Client: My target is an AP2 domain-containing protein from Pseudomonadota: MHLTRNETEKCVMARIVRQKKLHQKNFTLKQFGTWAKAETAARKWVKVTLAELPPPIGMKNRMTSRNTSGVVGVRLVHAVRRREDKEYPDWRWIAFWPGCPNSGGIGWSVNKYGDEHAFVLACLARKLESVDRDAIDAEFETFKTTRDYKRLLKLKQITPA

My starting design is a 63-residue minibinder: MTPKEREFQEYARFMLAGFRQTYAVEHGPEAAASPEYRREARQAYRDYYRLFNNDPFERFLNQ

Co-folded model of the target and the binder:
């Protein structure tokens, strides 16, 4: 998440954290005239600034290392969701298998479900080779009470940053 | 190509698409075209291959 619209201060705030240093800049409506122009200027600044900064410092289970979830066919994806002219980060756990009806697989939002819950749902979808969300939710409710729930979580190699 | 090799290639394509997408978010879209990215992607491919050939998830849930 690099951009935040601040309605109180009437600005788009751009923030990048790299190697524990905060890089930020505000893009005000007063300076740019409209929210759209302020957001465009902020996106340009972020693109240029990210290109100039050193890479992020890695963490032991960092998501960007090799995106090796620990489970074949299950991946963690970072996307940007747009809603009411705002952009929000949206981490998703996505399952895929050969023959999957959905070309991009089936996924669950970490924002909505939480990291562990979304991961387990994706793993169950992969095991069942199913895109039926109701069936997978029902399986989750049973699975979460079993010893295998914790055993599956031990396979998980990465987490959202 | 054998059916098993084709299966792996489908999984690998899926996993690498996610790796590239996440790399671009963390480092910027231009970084996802860099020599450093290409080196990391090759290593990721090798790691997926190892995981596919010794997949603890399949053995775990099929036992």
């Amino acid at each position: 998440m690099h951009l935040t619209r601040n309605e109180t201060e009437k600005c788009v705030m751009a923030r990048i954290v790299r190697q524990k240093k905060l890089h930020q800049k505000n893009f005000t409506l007063k300076q740019f005239g409209t929210w759209a122009k302020a957001e465009t200027a902020a996106r340009k600044w972020v693109k240029v600034t990210l290109a100039e900064l050193p890479p992020p410092i890695g963490m032991k289970n960092r998501m960007t290392s090799r995106n090796t979830s620990g489970v074949v066919g299950v991946r963690l994806v970072h996307a940007v969701r747009r809603r009411e002219d705002k952009e929000y980060p949206d981490w998703r756990w996505i399952a895929f298998w050969p023959g999957c009806p959905n070309s991009g697989g089936i996924g669950w939002s970490v924002n909505k479900y939480g990291d562990e819950h979304a991961f387990v749902l994706a793993c169950l979808a992969r095991k069942l080779e199913s895109v039926d969300r109701d069936a997978i939710d029902a399986e989750f409710e049973t699975f979460k009470t079993t010893r295998d729930y914790k055993r599956l979580l031990k396979l998980k190699q990465i987490t959202p940053a | 190509m054998t059916p098993k090799e084709r299966e792996f290639q489908e999984y690998a394509r899926f996993m690498l698409a996610g790796f590239r997408q996440t790399y671009a978010v963390e480092h910027g879209p231009e970084a996802a075209a860099s020599p450093e990215y290409r080196r990391e992607a090759r290593q990721a491919y090798r790691d997926y291959y190892r995981l596919f050939n010794n997949d603890p998830f399949e053995r775990f849930l099929n036992q």

How does it sit?

Consultant: The binder's first helix lies along the target's strands and loops, with Tyr11 against the target's Phe96, Trp97 and Pro98. Its third helix meets the target loop from Arg66 to Val72, and its fourth rests Phe57 and Phe60 on the target's helices. All structures and outcomes here are computed predictions, untested by experiment.

Client: Do the binder edits Ala12 to Trp and Met15 to Tyr give the target a stronger partner?

Consultant: Yes, a stronger one is predicted, so the pair becomes the running best. In the first helix, position 15 trades the target's Gly73, Val74 and Arg75 for Thr68, while position 12 has no steady contact either way. The binder's Tyr48 gains a hydrogen bond to the target's Gly73 backbone. That rearrangement may help, but neither edit can be credited alone.

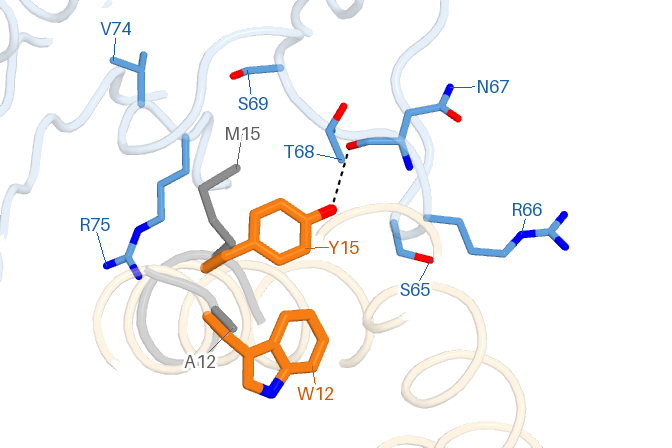
Met15 to Tyr and Ala12 to Trp, with old side chains gray, new ones orange and target residues, including Thr68 and Arg75, blue. These views use one predicted model apiece and draw its polar contacts as dashes; the text counts only contacts that most of the models share.

Client: Are Gln21 to Glu and Glu40 to Asn an upgrade?

Consultant: No, more of a predicted sidegrade, so the running best stands. Glu21 still touches the target's Val77 but loses a hydrogen bond to its His78 backbone. In the third helix, Asn40 gives up a salt bridge to the target's Arg66. Both polar links seem dispensable.

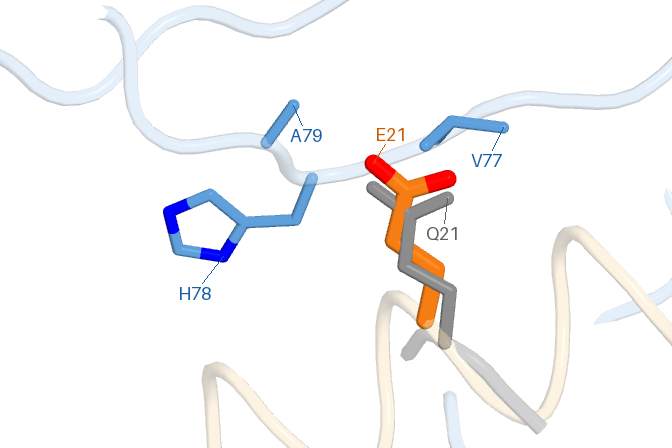
Gln21 to Glu, with the target's Val77, His78 and Ala79.

Client: I only have budget for improved binding. Do Leu51 to Val and Phe60 to Leu qualify?

Consultant: They don't; predicted binding goes down. The shorter Val51 keeps the target's Thr68 but no longer reaches Gly70 or Val72, a plausible cost. Leu60 still meets the target's Asp148 and Leu152 and adds Arg151, so its share is unclear.

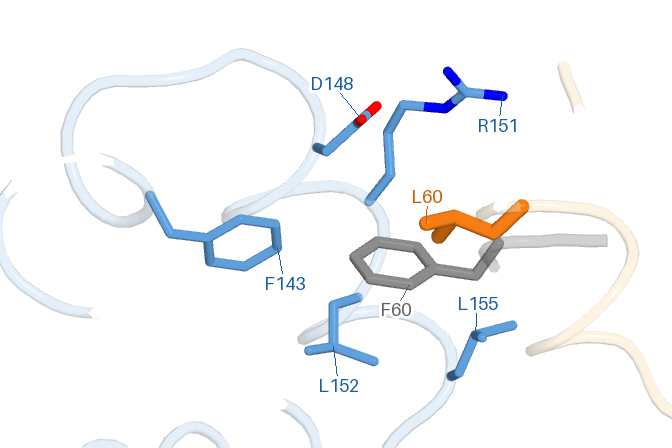
Phe60 to Leu, with the target's Asp148, Arg151 and Leu152.

Client: Does Ala17 to Arg damage the interface?

Consultant: No, predicted binding holds, without earning the edit a place. Ala17 only grazes the target's Arg75. Arginine adds a hydrogen bond to the target's Ser103 backbone but brings positive charge near Arg75, and the effects may cancel.

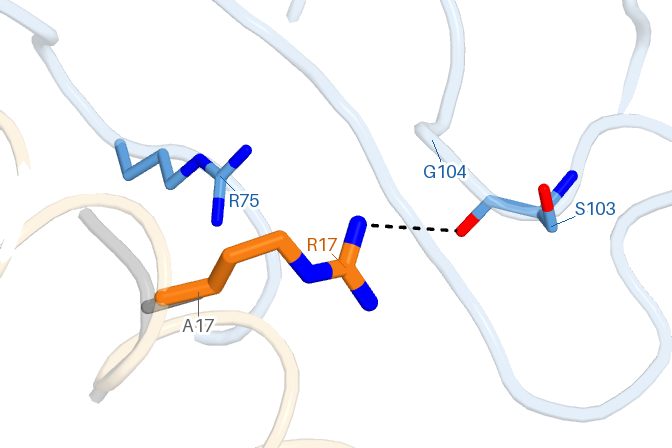
Ala17 to Arg, with the target's Arg75, Ser103 and Gly104.

Client: Does the variant with Thr22 to Asn and Pro56 to Ala hold on more tightly?

Consultant: Yes, by prediction, and both edits carry forward. Thr22 rests on the target's Met63 and Ser65, whereas Asn22 meets Val77 and hydrogen-bonds to the backbone of Leu76 and His78. An amide can both donate and accept such bonds, which suits an exposed strand. Position 56 touches the target's Leu155 either way, so Asn22 looks the likelier contributor, though it isn't isolated.

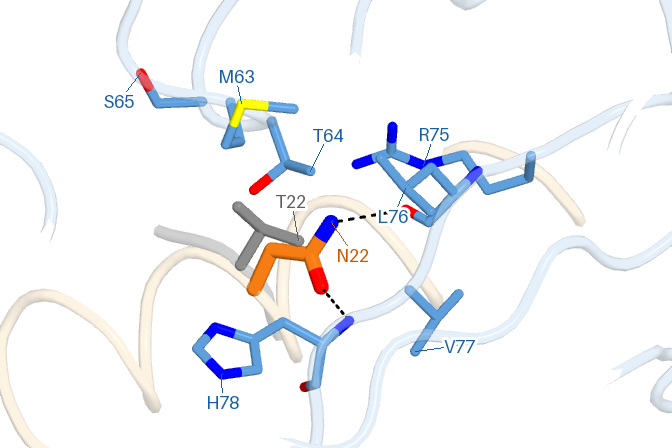
Thr22 to Asn, with the target's Met63, Leu76, Val77 and His78.

Client: Could you check whether Leu51 to Glu makes a stronger partner than the running best?

Consultant: Yes, it is predicted stronger and becomes the running best. Leucine offers only nonpolar contact to the target's Thr68, Gly70 and Val72. Glutamate hydrogen-bonds to Thr68 and the backbone of Gly70 and Val71. The loop's backbone NH groups probably make a good nest for a carboxylate.

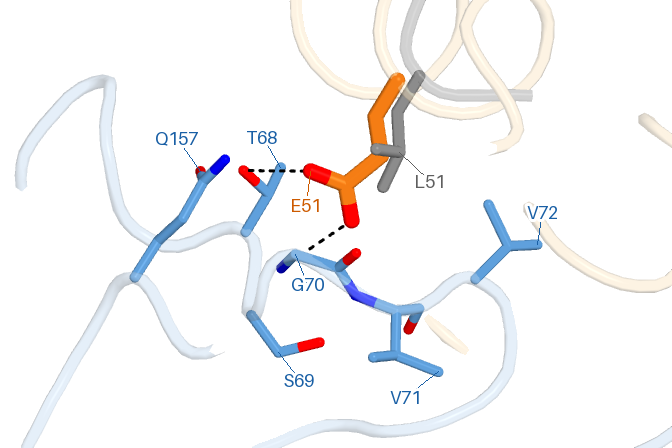
Leu51 to Glu, with the target's loop from Thr68 to Val72.

Client: Is Leu61 to Phe an upgrade?

Consultant: No, a predicted downgrade. Both side chains lie against the target's Lys127, but the binder's Phe60 loses the target's Phe143, and the binder's Gln63 loses Arg151. The bulkier ring may nudge the end of the fourth helix out of place.

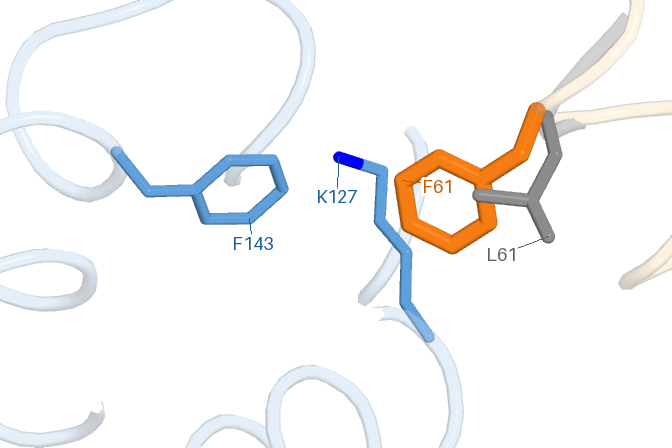
Leu61 to Phe, with the target's Lys127 and Phe143.

Client: Do Phe57 to His and Phe60 to Ser merit my budget?

Consultant: They don't; predicted binding falls sharply. Phe57 sits among the target's Val71, Cys123, Arg126, Lys127 and Leu152, and Phe60 against Phe143, Asp148, Arg151, Leu152 and Leu155. Neither replacement keeps a steady contact. Polar groups presumably suit this patch of nonpolar side chains and long carbon stems poorly.

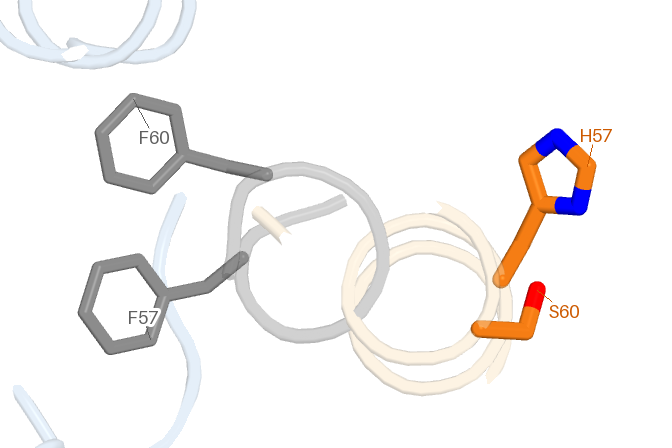
Phe57 to His and Phe60 to Ser, with the old binder overlaid on the new pose and no target residue near enough to draw.

Client: Would Tyr23 to Trp harm the interface?

Consultant: No, binding is expected to hold, and the running best stays. Tyr23, in the first helix, touches the target's Met63, while tryptophan finds no lasting partner. That contact appears to matter little.

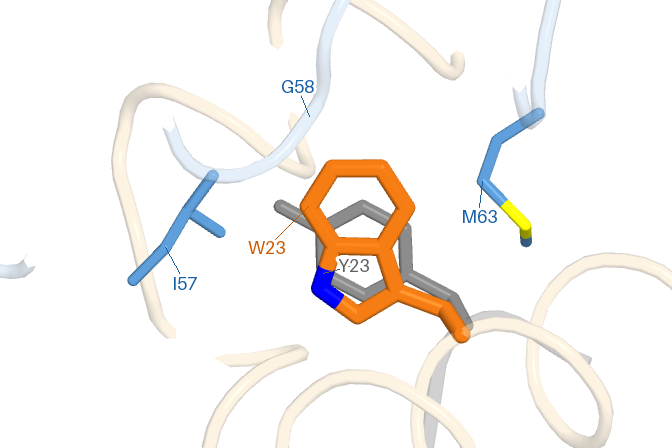
Tyr23 to Trp, with the target's Ile57, Gly58 and Met63.

Client: Do Glu51 to Lys and Ala56 to Glu tighten the grip?

Consultant: Seemingly not; the modelled grip loosens. Lys51 touches the target's Thr68 but loses glutamate's hydrogen bonds to the loop, as one might expect when a donor replaces an acceptor. Glu56 still meets the target's Leu155, and any cost of its own is hidden in the pair.

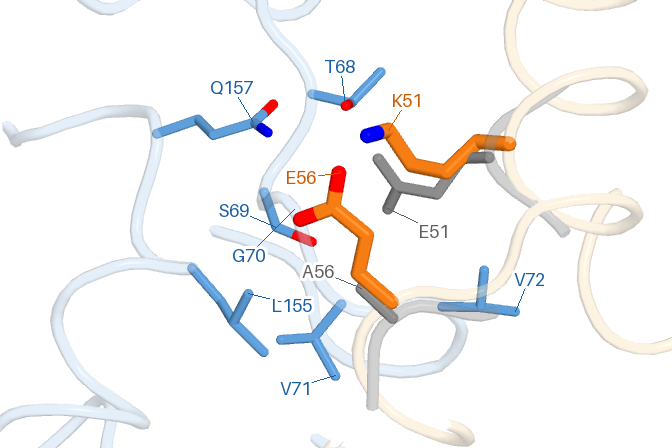
Glu51 to Lys and Ala56 to Glu, with the target's Thr68, Gly70, Val71 and Leu155.

Client: Would Glu10 to His and Glu51 to Gln give the target a stronger partner?

Consultant: No, a weaker one is predicted. Position 10 stays on the target's Pro98. Gln51 keeps the hydrogen bond to the target's Thr68 but loses those to the Gly70 and Val71 backbone. Its shape resembles glutamate's, which suggests the charge matters, although His10 may contribute.

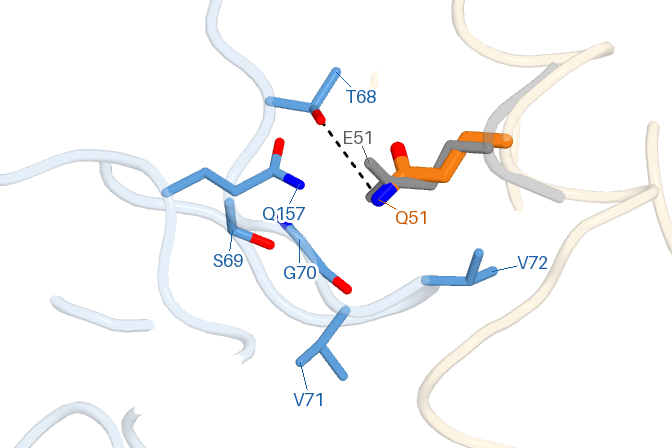
Glu51 to Gln, with the target's Thr68, Gly70, Val71 and Val72.

Client: Are Val25 to Ile and Phe57 to Leu an upgrade?

Consultant: No, a large predicted downgrade. Ile25 rests on the target's His78 just as valine does. Leu57 keeps the target's Val71, Cys123 and Arg126 but misses Lys127 and Leu152. Being nonpolar seems insufficient here; the site probably needs the ring's breadth.

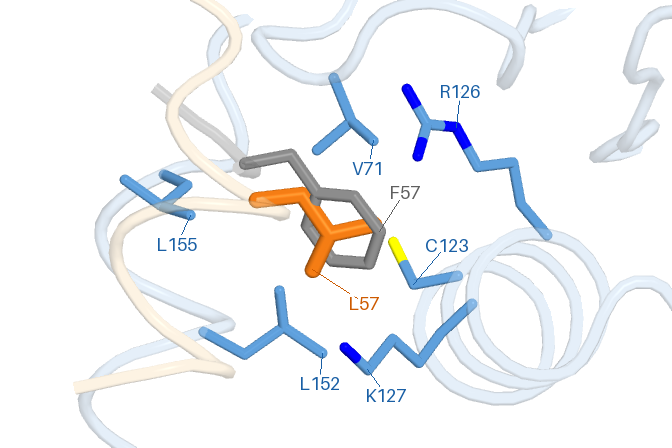
Phe57 to Leu, with the target's Val71, Cys123, Arg126, Lys127 and Leu152.

Client: Do Tyr11 to Leu and Val25 to Leu qualify for funding?

Consultant: They don't; predicted binding drops steeply. Leu11 retains the target's Val72 and Pro98 but loses Gly73, Phe96, Trp97 and tyrosine's hydrogen bond to Arg126. Leu25 keeps the target's His78, so the missing ring and hydroxyl are the likelier cause.

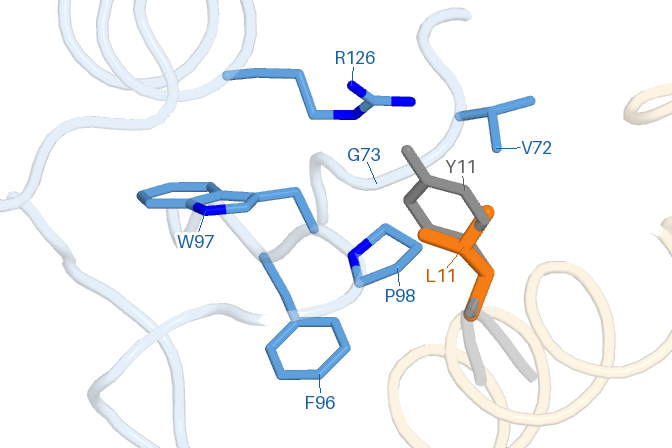
Tyr11 to Leu, with the target's Val72, Phe96, Trp97, Pro98 and Arg126.

Client: Can you tell me whether Phe57 to Arg and Leu61 to Tyr damage the interface?

Consultant: Yes, predicted binding suffers badly. Arg57 leaves phenylalanine's site and only brushes the target's Gly70, while Tyr61 shifts from the target's Lys127 to Val71 and Arg126. A positive charge is probably unwelcome beside Arg126 and Lys127.

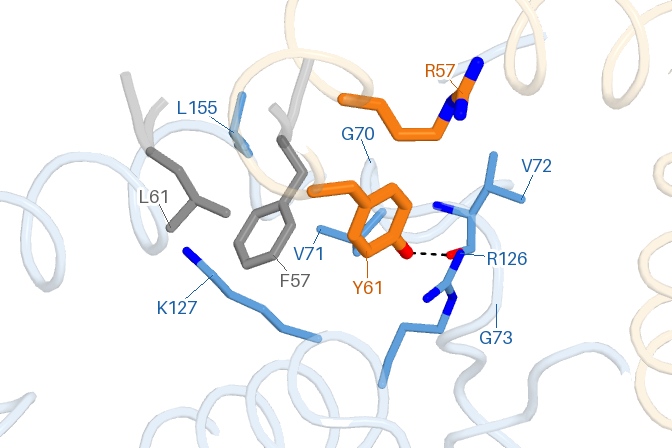
Phe57 to Arg and Leu61 to Tyr, with the target's Gly70, Val71, Arg126 and Lys127.

Client: Does the variant with Asn22 to Thr and Val25 to Ala hold on more tightly?

Consultant: Seemingly not; its predicted grip loosens. Thr22 still bonds to the target's His78 backbone but loses the Leu76 bond and the Val77 contact. Ala25 merely skims His78, where valine sits snugly. Either loss could weaken the hold on this strand.

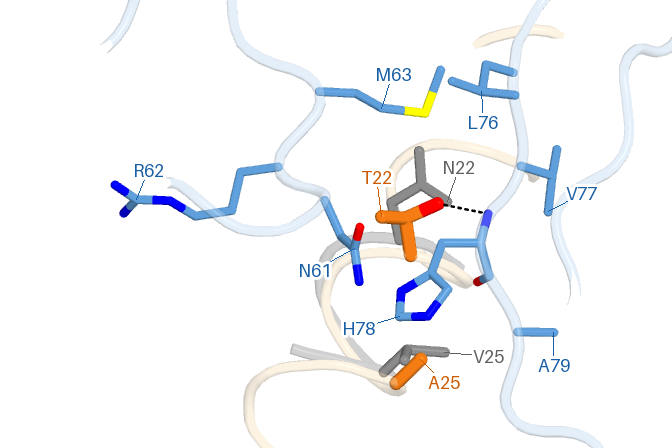
Asn22 to Thr and Val25 to Ala, with the target's Leu76, Val77 and His78.

Client: Does Phe52 to Leu make a stronger partner?

Consultant: No, a much weaker one in the model. Its own contacts don't explain this, since leucine settles on the target's Val72, which phenylalanine hardly reaches. However, the binder's Tyr48 and Glu51 lose their hydrogen bonds to the target's backbone. Phe52 may brace the third helix so that these neighbours line up.

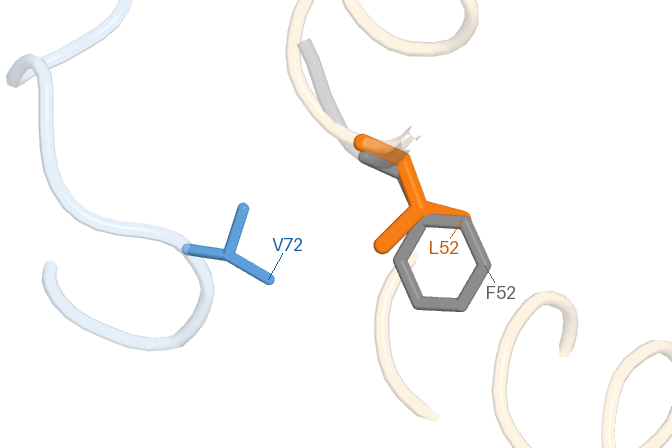
Phe52 to Leu, with the target's Val72 and the old binder overlaid on the new pose.

Client: Are Tyr11 to Met and Phe57 to Glu an upgrade?

Consultant: No, a severe predicted downgrade. Met11 keeps much of tyrosine's packing but loses the target's Gly73 and the Arg126 hydrogen bond. Glu57 abandons phenylalanine's site and touches only the target's Val72. Nearby positive charges apparently cannot make up for the ring, though both edits may cost something.

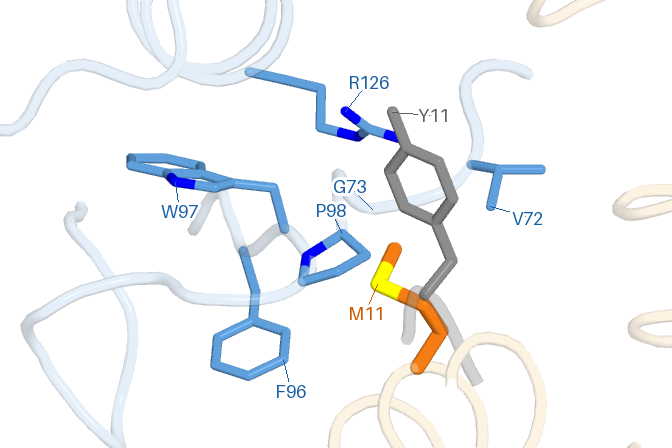
Tyr11 to Met, with the target's Gly73, Phe96, Trp97, Pro98 and Arg126.

Client: Are Glu7 to Ile and Phe60 to Leu worth paying for?

Consultant: They aren't; predicted binding goes down. Position 7, in the first helix, only grazes the target's Pro98 either way. Leu60 keeps the target's Asp148, Arg151 and Leu152 but loses Phe143 and Leu155. Both pairs containing Leu60 fare worse, which points toward the larger ring without isolating it.

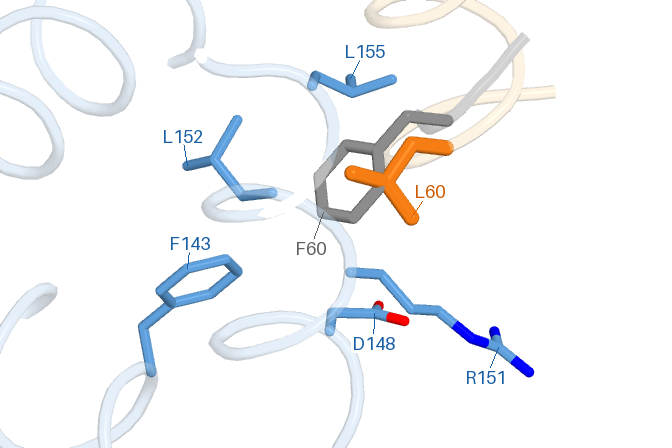
Phe60 to Leu, with the target's Phe143, Asp148, Arg151, Leu152 and Leu155.

Client: Which design is best overall?

Consultant: The one carrying Ala12 to Trp, Met15 to Tyr, Thr22 to Asn, Leu51 to Glu and Pro56 to Ala. It is predicted to bind far better than the start, with a confidently modelled interface.

Its sequence is: MTPKEREFQEYWRFYLAGFRQNYAVEHGPEAAASPEYRREARQAYRDYYREFNNDAFERFLNQ

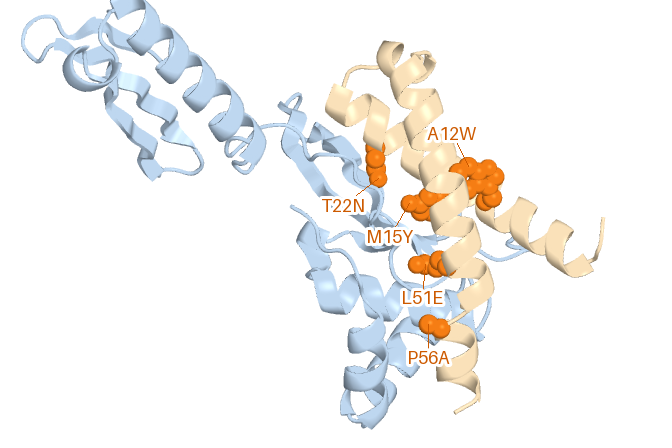
The whole final complex, with the target pale blue, the binder pale orange and side chains that differ from the start as orange spheres.

Client: What does this target want from a binder?

Consultant: The predictions favor aromatic anchors: Tyr11 against the target's Phe96, Trp97 and Pro98, with a hydrogen bond to Arg126, and Phe57 and Phe60 on the target's helices. Phe52 seems to support the interface indirectly.

They also favor polar side chains that pair with the target's backbone: Glu51 at the loop from Thr68 to Val71, probably Asn22 at Leu76 and His78, and Tyr48 at Gly73. The binder's Trp12, Tyr15 and Ala56 belong in the design, though their separate contributions are unknown. Binder positions 17, 21, 23 and 40 tolerate the edits tried, without gain.

The predictions argue against smaller or charged replacements for the aromatic anchors, leucine at 52, a bulky ring at 61, and giving up the carboxylate at 51.